Student: A histidine sits just past the end of a strand in this target, the minor tail protein of an unclassified Omegavirus. How does our minibinder meet it?

Target: MYAKFREAVLKAEVNWLTDTIRVAAIDTDDYTVNLNTHQYLGDIPSGAIVGISVNLADKSVTNGYAKAGTATLPAVTGDEFEAVVVFQHTGSSATSRLIAYVTSDMYESVTPNGSDALVIWHPNGIFRL

Starting binder: MKKRFRKDYENFKKLPKKAREFLKKNQIIIIPPEDDEEAKKNFREFVEESLKEYIEKKKLDPSLLKKLFKEN

Tutor: That is H122. Binder residues 27 to 31 pair backbone to backbone with the target stretch from L118 to H122, flanked by binder helices. All structures and binding effects here are computed, not measured. Each candidate is compared with the reference, the best design so far.

Student: How does K2->H with F5->T stack up against the starting design?

Tutor: Roughly level, as predicted. Position 2 only grazes target D29 either way. Threonine gives up the phenylalanine's contact with target T103, which therefore seems dispensable.

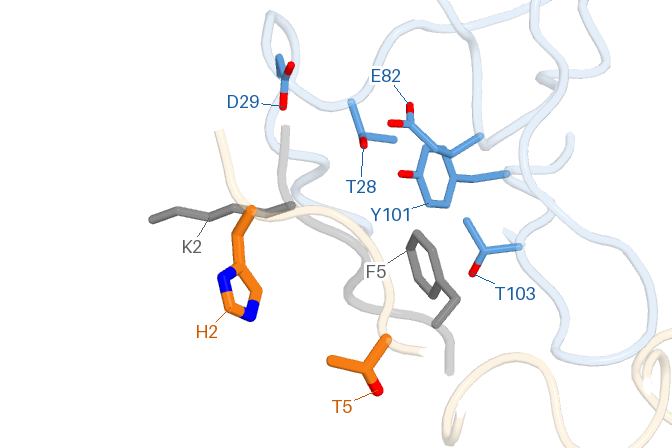
K2->H and F5->T near target D29 and T103, with old side chains gray, new ones orange and target residues blue. Each close-up shows one of several predicted models, with close polar atoms joined by dashes; some don't hold up in repeat predictions, and the text doesn't count them.

Student: After F12->L and I30->F, does it bind more or less avidly?

Tutor: Apparently neither; predicted binding looks unchanged. Leucine keeps the ring's hydrophobic contacts with target M106 and Y107 and adds E108, while position 30 stays against target I120. Binder Y9, however, leaves target Y107.

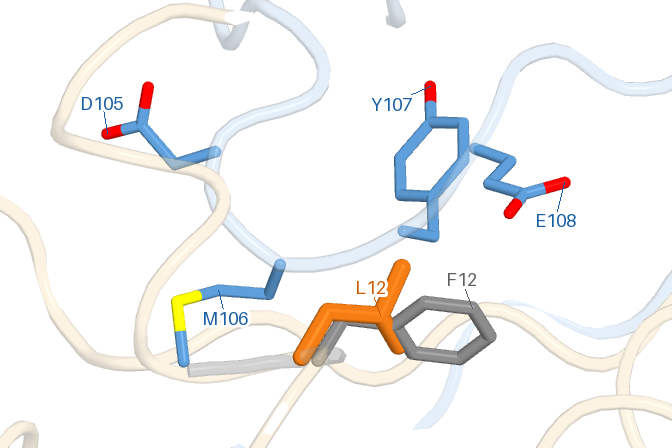
F12->L beside target M106, Y107 and E108.

Student: What's the verdict on F5->L with D8->E?

Tutor: Neutral in the predictions. Leucine loses target T103, and glutamate avoids the aspartate's close approach to the similarly charged target D105. Neither new side chain finds a lasting partner.

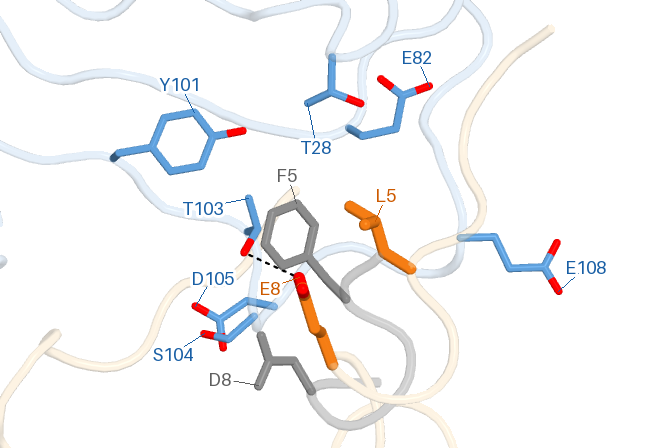
F5->L and D8->E near target T103 and D105.

Student: Tell me whether D36->Q with A39->L affects binding.

Tutor: It seems to: predicted binding weakens. The loop aspartate hydrogen-bonds to target Y65 and N124, and the third helix's small alanine rests against target H122. The longer replacements keep none of this, perhaps because they fit poorly, though either could be responsible.

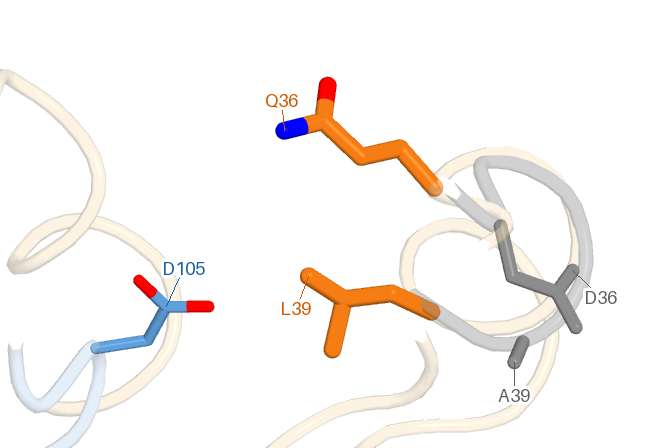
D36->Q and A39->L with target D105, the old binder overlaid on the new pose.

Student: Do D8->Y and I28->L make this a better binder?

Tutor: No, it's predicted to be no different. Tyrosine trades the like-charge approach to target D105 for contact with M106 and E108, but binder F12 loses target M106. In the binder's strand, position 28 switches from target I120 to L118.

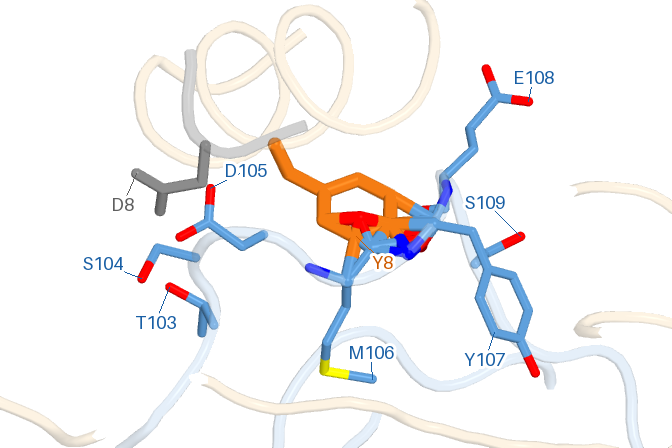
D8->Y near target D105, M106 and E108.

Student: Does F5->Y with K24->Q represent an improvement?

Tutor: No; modelled binding is neither better nor worse. The contact with target T103 goes, as does the second helix's salt bridge to target E108, leaving glutamine just brushing target S109. That charge pair appears nonessential.

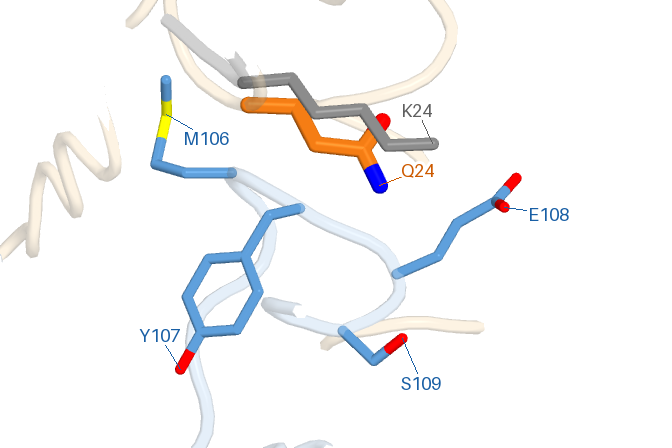
K24->Q near target E108 and S109.

Student: How does I28->M with A39->Y stack up against the reference?

Tutor: Behind it, by prediction. Methionine reaches target L118 as well as I120, but tyrosine only skims target H122, where alanine nestles. Binder D36 loses its bond to target N124, and new contacts from binder K3 and Y9 to target D27 and D105 don't compensate. Bulk at 39 is again a suspect.

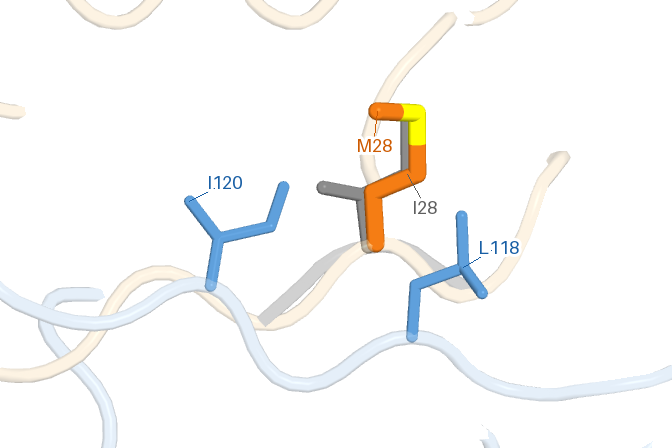
I28->M beside target L118 and I120.

Student: After M1->H and Y9->M in the binder, is binding more or less avid?

Tutor: Neither, the predictions suggest. Position 1 stays peripheral, and methionine takes over the tyrosine's contact with target Y107, so a ring seems unnecessary there. Binder Q27 also picks up target P112.

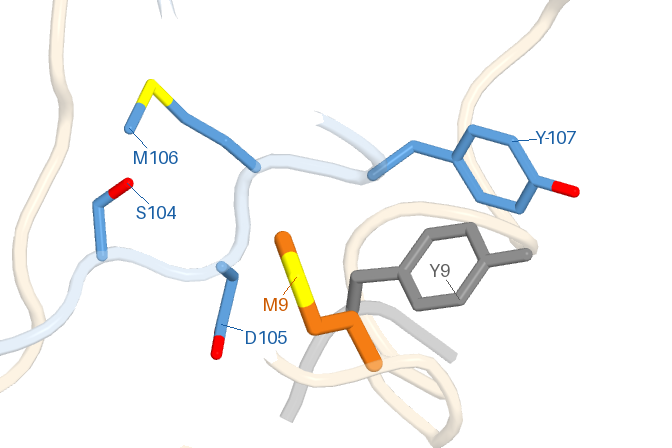
Y9->M beside target Y107.

Student: What's the verdict on M1->Q with Y9->R?

Tutor: Neutral, with computed binding unchanged. Glutamine loses a faint contact with target E80. Arginine merely grazes target D105 and Y107, so even close packing at 9 looks optional.

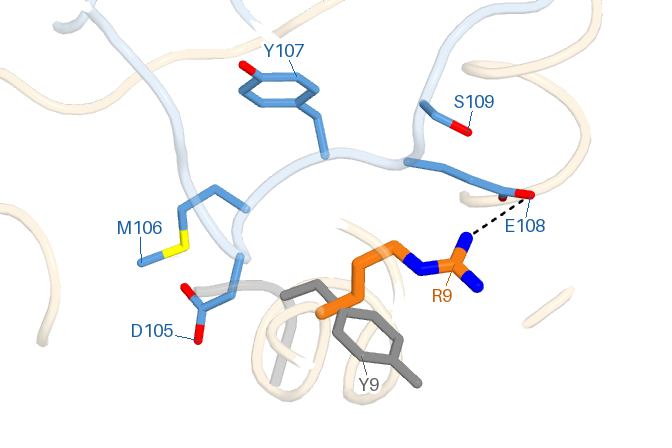
Y9->R near target D105 and Y107.

Student: Tell me whether K3->L with Y54->E affects binding.

Tutor: It seems to: binding is predicted to weaken. Position 3 loses only a glancing contact with target E82. Tyrosine 54, in the third helix, covers target L118, which glutamate scarcely reaches. Replacing a ring with a charge beside that hydrophobic residue is the likelier cause.

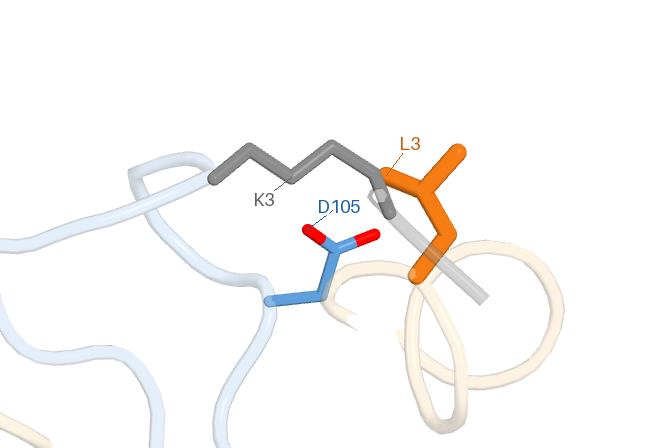
K3->L with target D105, the old binder overlaid on the new pose.

Student: Do I28->L and I30->F together make a better binder?

Tutor: Yes, by prediction, and this candidate becomes the reference. Position 28 moves from target I120 to L118, while the larger phenylalanine stays on I120. Binder P33 gains target G125, though binder D36 loses its bond to target N124. Both changes appear in earlier, level candidates with other partners, so they may work together, dividing the hydrophobic surface between them.

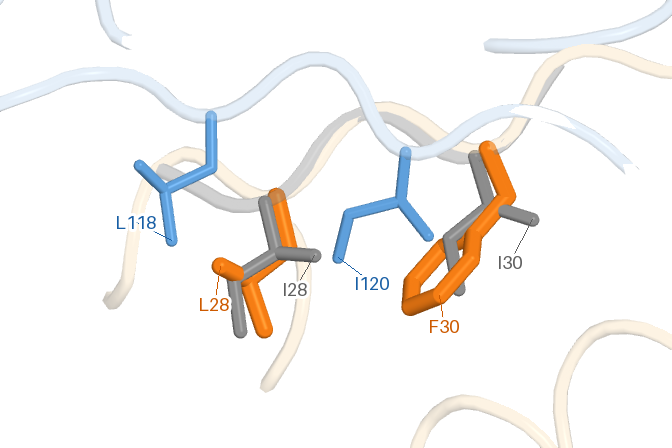
I28->L and I30->F beside target L118 and I120.

Student: Does N26->H with Q27->G represent an improvement?

Tutor: No, a predicted regression. Position 26 hardly meets target D116 either way. Glycine keeps the backbone pairing with target L118 but loses the glutamine's hydrogen bonds to target N113, S115 and D116, along with its packing there. That probably explains the drop, although binder A39 also leaves target H122.

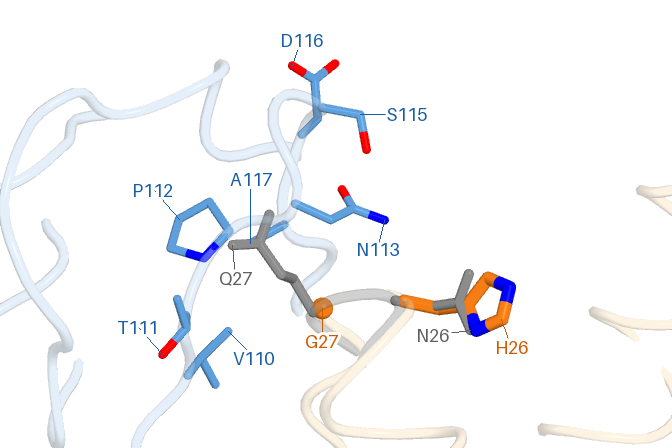
N26->H and Q27->G near target N113, S115 and D116.

Student: How does D8->K with I31->F compare with the reference?

Tutor: Far behind it in predicted binding. Position 8 stays marginal near target D105. Phenylalanine keeps the isoleucine's backbone bonds and its contacts with target V102, V119 and W121, adding V84, T103 and S104, while binder Q27 loses target V110. The contacts alone don't explain so large a fall; the ring may overfill a space suited to isoleucine.

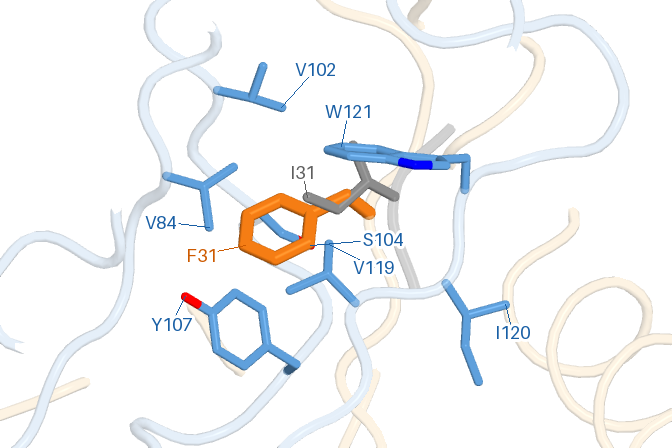
I31->F among target V84, V102, V119 and W121.

Student: After P32->I and K40->V, does it bind more or less avidly?

Tutor: More avidly, the predictions suggest, so both changes join the reference. Both old residues touch target M106; now isoleucine lies against target H122 and valine has no stable partner. The binder shifts: its D36 and N42 gain hydrogen bonds to target N124 and H122, and its F46 reaches target I120, while its E34 loses target M1, I126 and F127. The benefit may come from this reseating, and neither change can take sole credit.

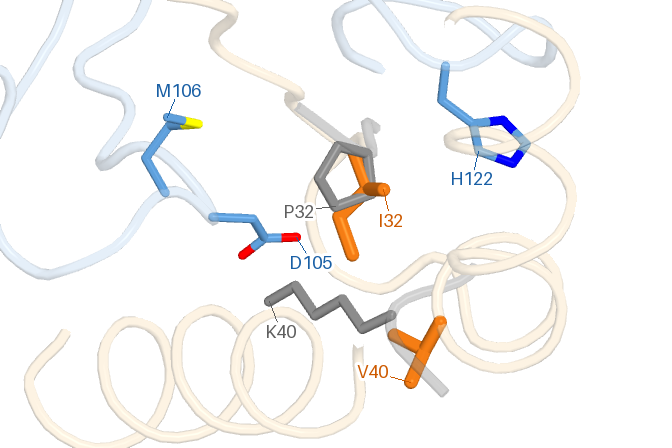
P32->I and K40->V near target M106 and H122.

Student: What's the verdict on Y9->D with Y54->E?

Tutor: Unfavourable, with weaker predicted binding. Position 9 leaves target Y107 and E108 and puts a negative charge beside target D105. Glutamate at 54 again fails to cover target L118. Both may contribute.

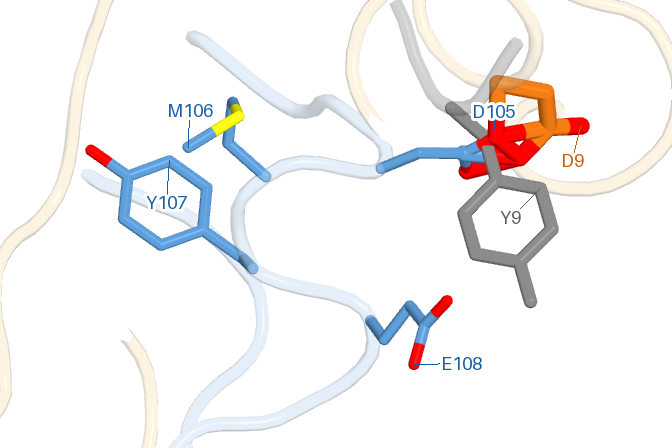
Y9->D near target D105, Y107 and E108.

Student: Tell me whether A19->V with P33->N affects binding.

Tutor: It seems to: modelled binding weakens. Position 19 has no lasting target contact either way. Proline fits against target Y65, H122 and G125, whereas asparagine only skims that region. Losing the rigid ring plausibly loosens the loop, though valine could act within the binder.

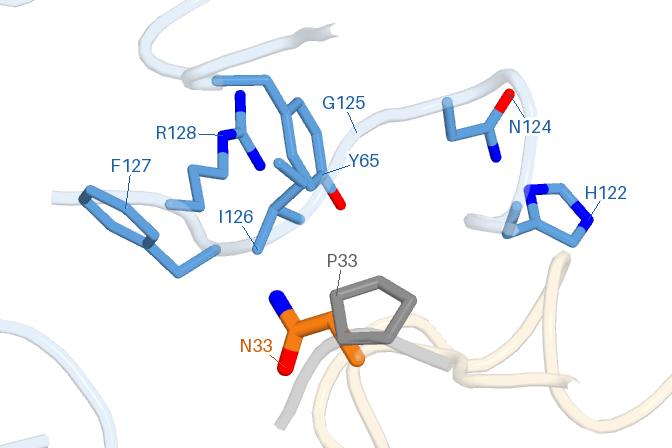
P33->N near target Y65, H122 and G125.

Student: Which design comes out best overall?

Tutor: The one carrying I28->L, I30->F, P32->I and K40->V. It is predicted to bind far better than the start, and its interface is modelled with confidence.

Final binder: MKKRFRKDYENFKKLPKKAREFLKKNQLIFIIPEDDEEAVKNFREFVEESLKEYIEKKKLDPSLLKKLFKEN

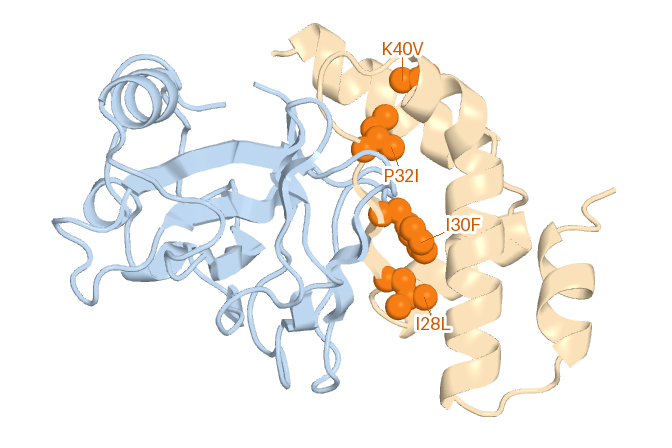
The final complex, with the target pale blue, the binder pale orange and side chains that differ from the start as orange spheres.

Student: So what does this target want from a binder?

Tutor: The predictions favour a strand paired along target L118 to H122. On one face, binder L28 and F30 cover target L118 and I120, backed by the binder's aromatic Y54 and F46. On the other, binder I29 and I31 fit aliphatic side chains around target V119. At one end, binder Q27 hydrogen-bonds into the target's N113 loop. At the other, binder I32, P33 and a small A39 surround target H122, with binder D36 and N42 supplying hydrogen bonds.

The binder's first helix tolerates many substitutions. Because the changes come in pairs, individual blame is an inference, but the predictions argue against glycine at 27, phenylalanine at 31, asparagine at 33, bulk at 39 and glutamate at 54, and possibly glutamine at 36 or aspartate at 9.